Scientist: Which surface does this minibinder cover on its target, an archaeal PadR family transcriptional regulator?

The target sequence is MSGTRPIKFRILEILLDGKEYWNYEIVSKIQEEYGMNSAYGRDSINFDIIELASGGMLKDVEQKIDEEGIYKKEFLLHKYVITDFGRSRGSDACLRNL

The starting binder is SEKLKEARINDKANNLEFLLKRQSGKYREKIKVVVEFVKDALKNNSESLEELRKYVKEEFLQEAKTKKERRLFEKILQILESN

Predicted structure:
Amino acid sequence: MSGTRPIKFRILEILLDGKEYWNYEIVSKIQEEYGMNSAYGRDSINFDIIELASGGMLKDVEQKIDEEGIYKKEFLLHKYVITDFGRSRGSDACLRNL
Amino acid sequence: SEKLKEARINDKANNLEFLLKRQSGKYREKIKVVVEFVKDALKNNSESLEELRKYVKEEFLQEAKTKKERRLFEKILQILESN
């Protein structure tokens, strides 16, 4: 039915509501939507998030240790929010794909 | 805390390993050398993050000949600079 949007574009779309999300929440949603349920898929999506944050489109606003193993036990969890730059890029990309 | 410091090291090492996994062809060997050195230094606490960033900048980023090489070394720096 629908075409597959590029994953980085979809990540920005998810965060356009301006709310803060943990990386595992974003990853889980993308995994479900794109069928990327492997450990490799999980890590690939998480790396896309890191690239968006490094590009100034997302901001890493909170960290905590993954004590329960929601993502990777004893690794770091990161909470993200979209920036004004990310919002601008996400809105433009969405319009172009229509 | 020591637990948080270890978690940050593990996070960086894992992201570096993933960056290497997605490389193929002629760039993989050069990136592998740098990634393995940085991972080892992080895990053995043999170099500070500042020293590692300086190493990557001076030995590899400044000497990069292609846009692809530059981007790859910039990603290594992004991982080292992440929280």

Colleague: It covers a target helix bearing Phe47 and Glu51, and neighbouring strands bearing Ile65, Phe75 and Leu76, mainly using its own first and fourth helices. All structures and effects on binding here are computed, not measured.

Scientist: With the starting binder as the reference, what does L4F/R8M/Q78R do?

Colleague: It ranks about level. Binder Phe4 extends leucine's contact with target Ile65 to Gln63 and Leu76, Met8 settles against target Leu76, and Arg78 meets target Ser54 as glutamine does. The extra contact brings no evident benefit.

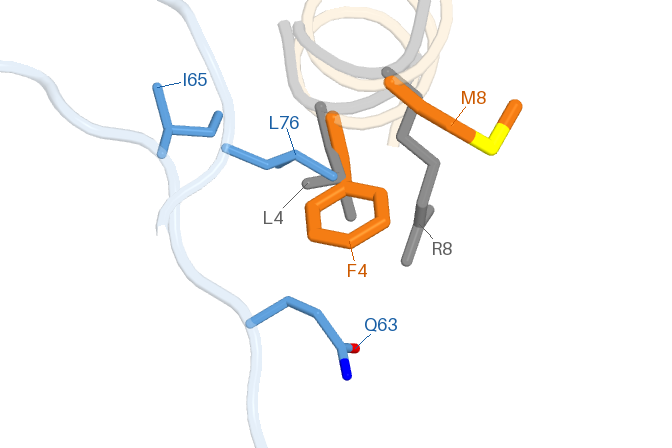
L4F and R8M near target Gln63, Ile65 and Leu76, with old side chains gray, new ones orange and target residues blue. In every panel, a dashed line is a polar contact in that particular model; a bond that most other predictions lack is treated as absent in the text.

Scientist: And L4I/D11Y/R22Y?

Colleague: Predicted binding is essentially unchanged. Binder Tyr11 trades aspartate's hydrogen bond to target His78 for one to Asn46, and lies against Ile50, Phe75, Leu76 and His78. Binder Ile4 stays on target Ile65, while position 22 moves from target Phe47 to Tyr40. Binder Asn14 loses its hydrogen bond to target Lys72, so gains and losses may cancel.

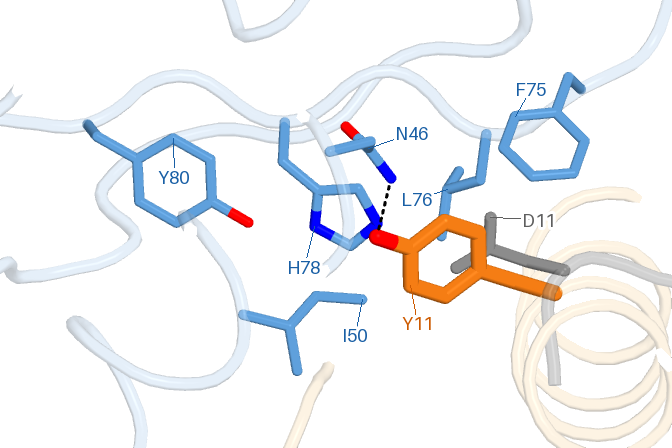
D11Y with target Asn46, Ile50, Phe75, Leu76 and His78.

Scientist: What about N10D/L19A/K75Y?

Colleague: The modelled interface deteriorates. Tyrosine at binder position 75 gives up lysine's salt bridge and only grazes target Glu51. Binder Ala19 offers target Phe47 less nonpolar surface, and Asp10 loses a faint contact with target Phe75. Any of these could contribute.

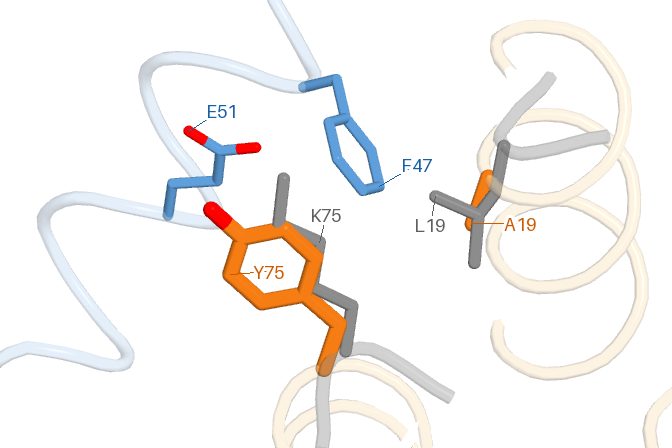
K75Y and L19A beside target Phe47 and Glu51.

Scientist: How does I79M fare?

Colleague: It makes no clear difference in silico. Either nonpolar side chain rests against target Phe47, and new hydrogen bonds from binder Arg22 to target Ser44 bring no net gain.

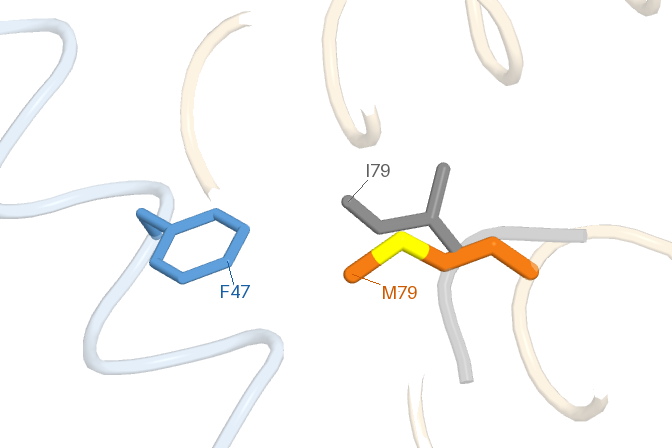
I79M beside target Phe47.

Scientist: What happens with A7L/R8E/N14H?

Colleague: It ranks far lower. In the reference, binder Ala7 touches target Ile65, Arg8 skims Gln63 and Leu76, and Asn14 hydrogen-bonds to Lys72. The variant has no reliably predicted placement, so its contacts cannot identify the cause.

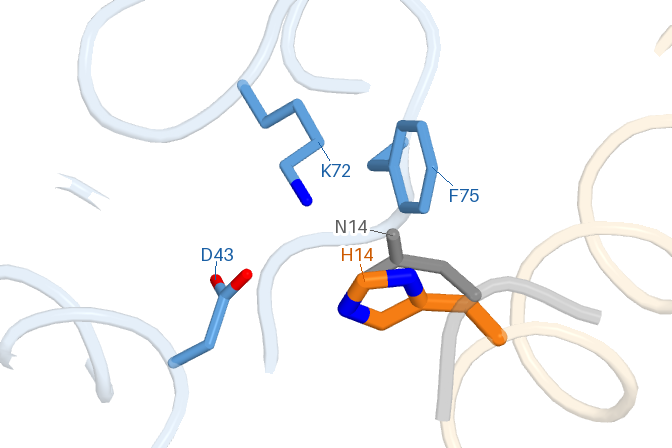
N14H with target Asp43, Lys72 and Phe75.

Scientist: Next is F18M/V33P/N83Q.

Colleague: The ranking hardly moves. Binder Met18 covers target Tyr40, Asp43, Ser44 and Phe47 as phenylalanine does, suggesting that a ring is optional. Binder position 33 stays off the interface, and Gln83 loosens asparagine's contact with target Gln63.

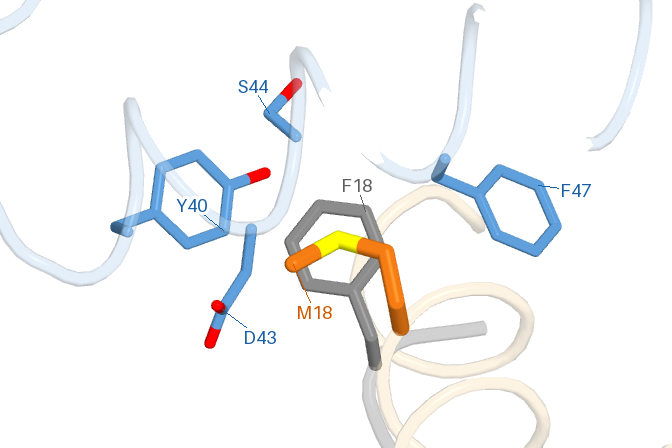
F18M against target Tyr40, Asp43, Ser44 and Phe47.

Scientist: And R8M/N10V/N83Q?

Colleague: The modelled interface holds steady. Binder Val10 sits closer against target Phe75, Gln83 now hydrogen-bonds to target Gln63, and Met8 only brushes target Leu76. Binder Leu19 loses target Phe47, perhaps offsetting the gains.

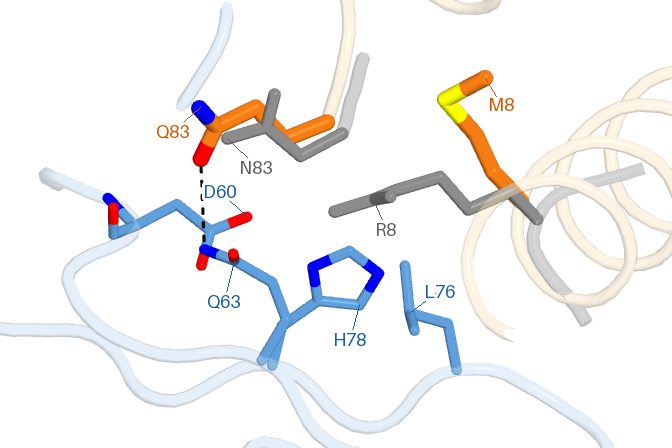
N83Q and R8M near target Asp60, Gln63, Leu76 and His78.

Scientist: What does K3R/A13I/N14F do?

Colleague: It is predicted to strengthen binding and becomes the reference. Binder Arg3 keeps lysine's contact with target Ile65 and adds salt bridges to Glu67 and Glu74. Binder Phe14 gives up the hydrogen bond to target Lys72 but lays its ring against Asp43, Lys72 and Phe75. Binder Ile13 makes no lasting contact. Charge pairing and broader coverage are both plausible reasons, but this round cannot separate them.

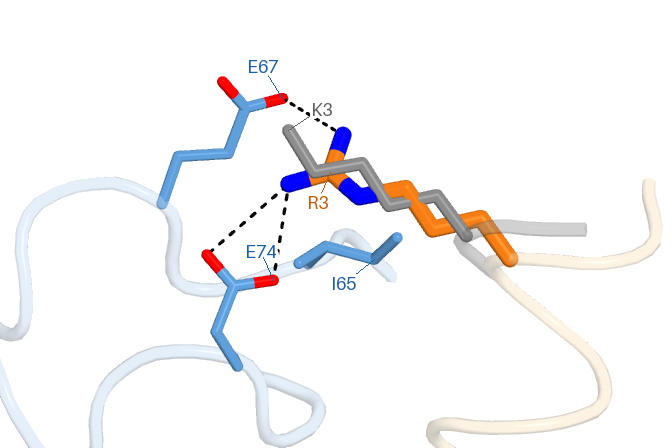
K3R with target Ile65, Glu67 and Glu74.

Scientist: From there, how does L4I/A7M/K75E compare?

Colleague: It underperforms in silico. Binder Ile4 contacts target Ile65, and Met7 reaches beyond target Leu76 to Ile65 and Glu74. Binder Glu75, however, replaces a salt bridge with a negative charge beside target Glu51. Repulsion is a likely cause, though binder Arg3 and Asn10 also lose some contact.

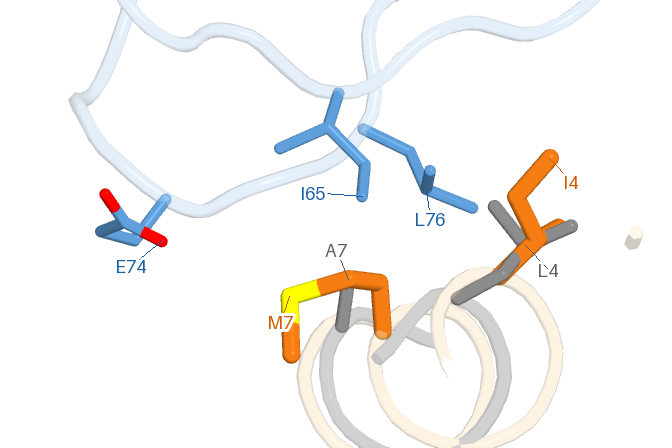
A7M and L4I near target Ile65, Glu74 and Leu76.

Scientist: What about A7F alone?

Colleague: It ties with the reference, more or less. The ring spreads over target Ile65, Glu74, Phe75 and Leu76, where alanine meets just Leu76. Meanwhile binder Arg3 loses its salt bridge to target Glu74, and Asn10 leaves target Phe75. The bulk seems to fit at its neighbours' expense.

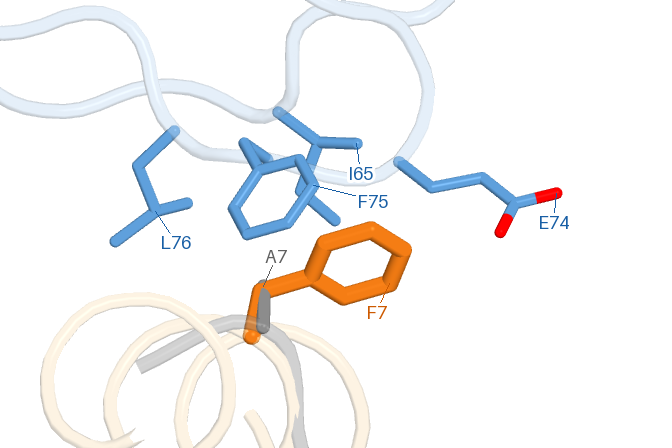
A7F against target Ile65, Glu74, Phe75 and Leu76.

Scientist: And R8T?

Colleague: No real change in binding is predicted. The shorter threonine drops arginine's hydrogen bond to target Gln63 and hardly reaches Leu76, so those contacts appear dispensable.

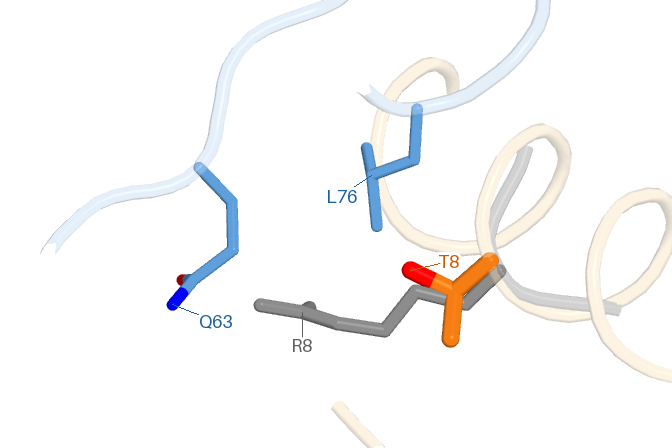
R8T near target Gln63 and Leu76.

Scientist: How does A7S/F14S/K75R come out?

Colleague: It is predicted to impair binding greatly. Binder Ser14 hydrogen-bonds to target Lys72 and still touches Phe75, but loses Asp43. Binder Ser7 only skims the strands, while Arg75 preserves lysine's contacts with target Phe47 and Glu51. Losing nonpolar surface at binder positions 14 and 7 may explain it, though neither is isolated.

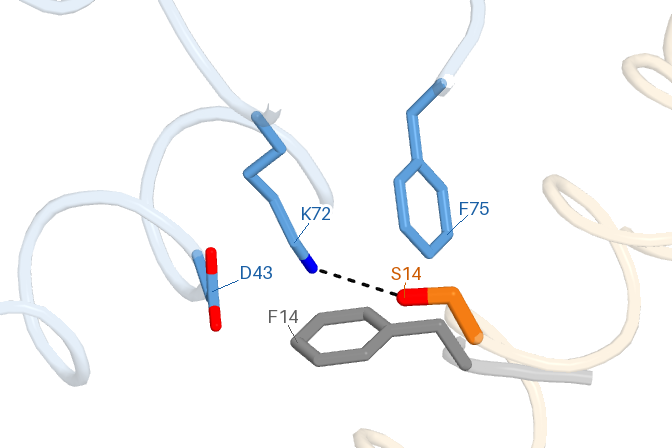
F14S with target Asp43, Lys72 and Phe75.

Scientist: What about R22K?

Colleague: The two rank alike. In this setting, either positive side chain makes only glancing contact with target Tyr40 and Phe47, so little changes.

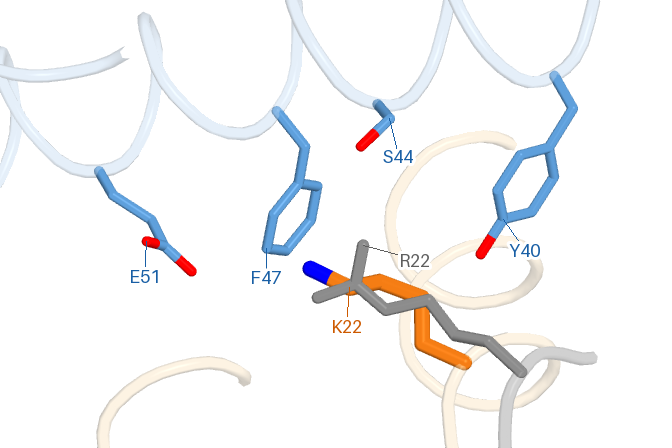
R22K near target Tyr40, Ser44, Phe47 and Glu51.

Scientist: And R3F/A7L/K75R?

Colleague: The modelled interface deteriorates sharply. Phenylalanine cannot reproduce binder Arg3's salt bridges to target Glu67 and Glu74, but the predicted complex is too uncertain to show new contacts. A7L and K75R each appear in an earlier large drop too. Simple crowding at binder position 7 is a doubtful explanation, since phenylalanine fits there.

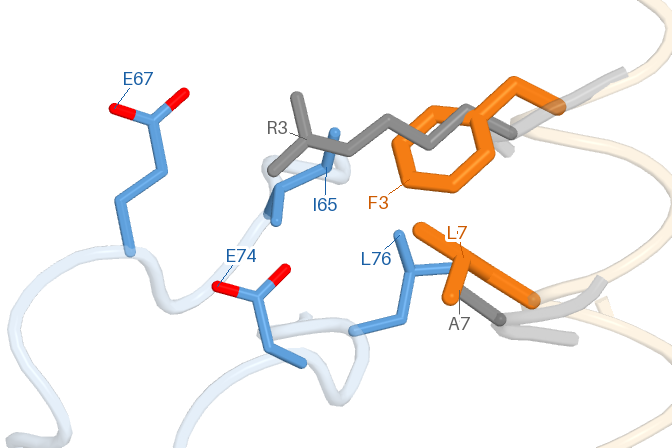
R3F and A7L with target Ile65, Glu67, Glu74 and Leu76.

Scientist: What does R8H do?

Colleague: It performs much like the reference in silico. Histidine keeps the contact with target Leu76 and loses the hydrogen bond to Gln63, again suggesting that this bond matters little.

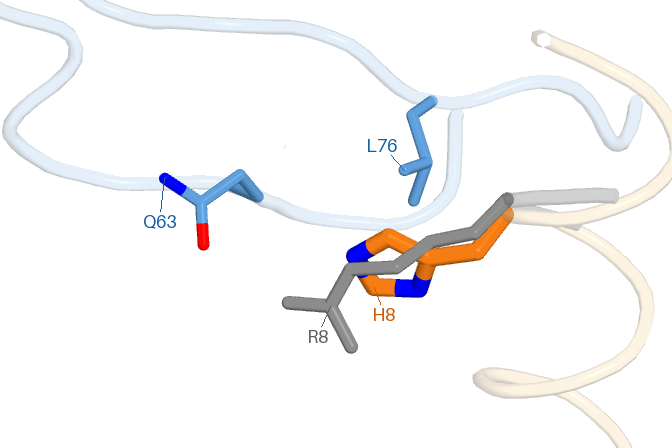
R8H near target Gln63 and Leu76.

Scientist: How about K75L?

Colleague: The modelled interface improves, making this the reference. Leucine rests against target Glu51, giving up lysine's salt bridge and its contact with Phe47. Binder Arg22 now lies against target Phe47 and forms a salt bridge with Asp48, while Asn15 meets target Ile50. A compact nonpolar residue may let the helices seat better than the charged or aromatic alternatives do.

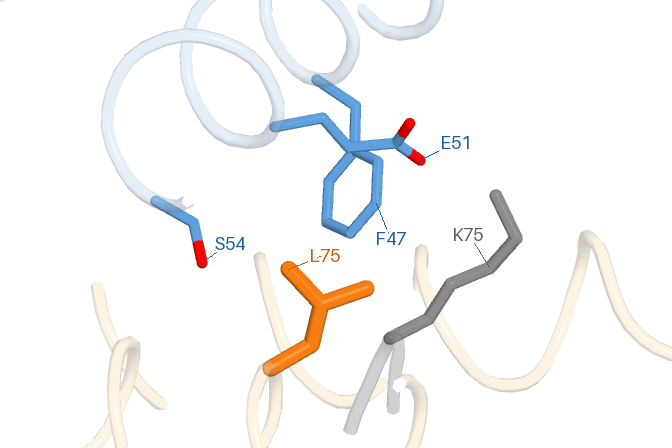
K75L with target Phe47, Glu51 and Ser54.

Scientist: And V33P/N44K/Q78K on top of that?

Colleague: It outperforms the reference in silico and takes its place. Binder positions 33 and 44 stay clear of the target, and Lys78 touches target Ser54 as glutamine does. Binder Arg22 gains a hydrogen bond to the backbone of target Ser44. Added positive charge might suit this acidic surface, but the contacts leave the gain largely unexplained.

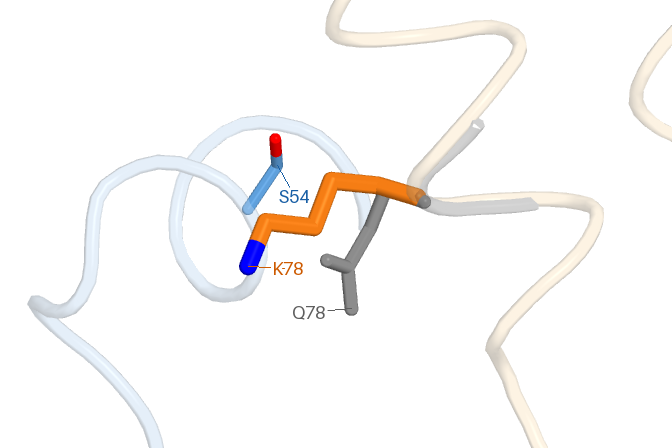
Q78K beside target Ser54.

Scientist: What happens with D11I?

Colleague: This replacement is predicted to weaken binding severely. Isoleucine touches target Phe75 and Leu76 but cannot make aspartate's hydrogen bond to His78, and binder Asn15 loses target Ile50. The tolerated tyrosine offers a hydrogen bond of its own, so this site seems to need a polar group.

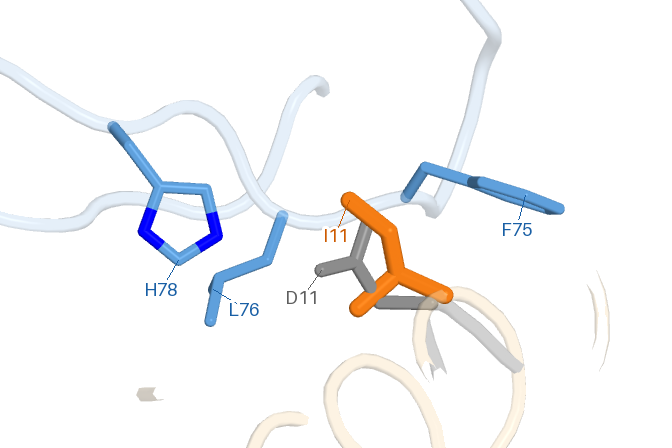
D11I with target Phe75, Leu76 and His78.

Scientist: And R8K/L19A/R22Y?

Colleague: It ranks much lower. In this reference, binder Arg22 hydrogen-bonds to target Ser44, lies against Phe47 and forms salt bridges with Asp48 and Glu51. Tyrosine keeps only faint contacts. Binder Lys8 still meets target Leu76 and Ala19 still meets Phe47, but Ile79 loses that ring. R22Y is tolerated earlier, when arginine lacks this network, so losing it probably matters, though L19A may share the blame.

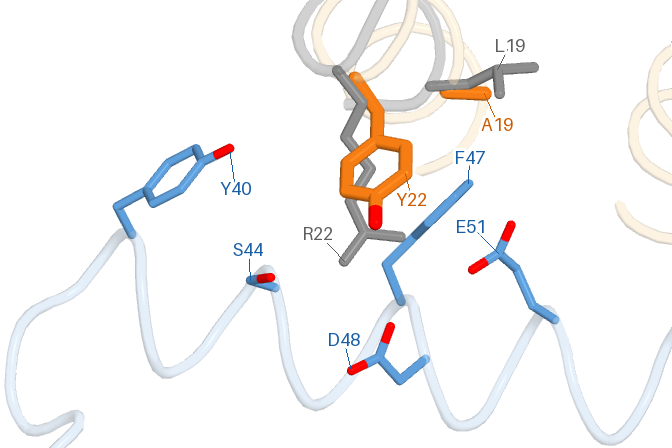
R22Y and L19A near target Tyr40, Ser44, Phe47, Asp48 and Glu51.

Scientist: Which design is best overall?

Colleague: The one carrying K3R/A13I/N14F, K75L and V33P/N44K/Q78K. It ranks far higher than the start, with a confidently predicted interface.

Its sequence is SERLKEARINDKIFNLEFLLKRQSGKYREKIKPVVEFVKDALKKNSESLEELRKYVKEEFLQEAKTKKERRLFELILKILESN

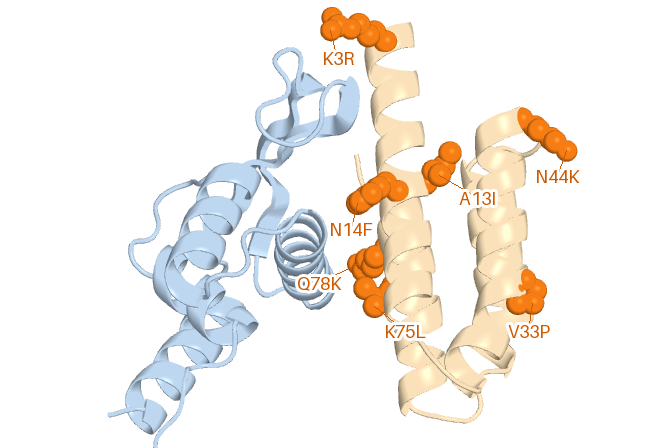
The final complex, with the target pale blue, the binder pale orange and side chains that differ from the start as orange spheres.

Scientist: So what does this target want from a binder?

Colleague: Along the strands, the predictions favor arginine at binder position 3 for target Glu67 and Glu74, a hydrogen-bonding side chain at 11 near target His78, and an aromatic ring at 14 against target Lys72 and Phe75. Support for 3 and 14 comes from combined replacements. Alanine suffices at binder position 7, while 4 and 8 are tolerant.

On the target helix, they favor sizeable nonpolar residues at binder positions 18, 19 and 79 around target Phe47, arginine at 22 for target Ser44, Asp48 and Glu51, and leucine at 75 against Glu51.

The clearest thing to avoid is a purely nonpolar replacement like isoleucine at binder position 11. On evidence from combinations, the predictions also disfavor leucine at 7, serine at 14, alanine at 19, a negative charge facing target Glu51, and removing binder Arg22 once its polar network has formed.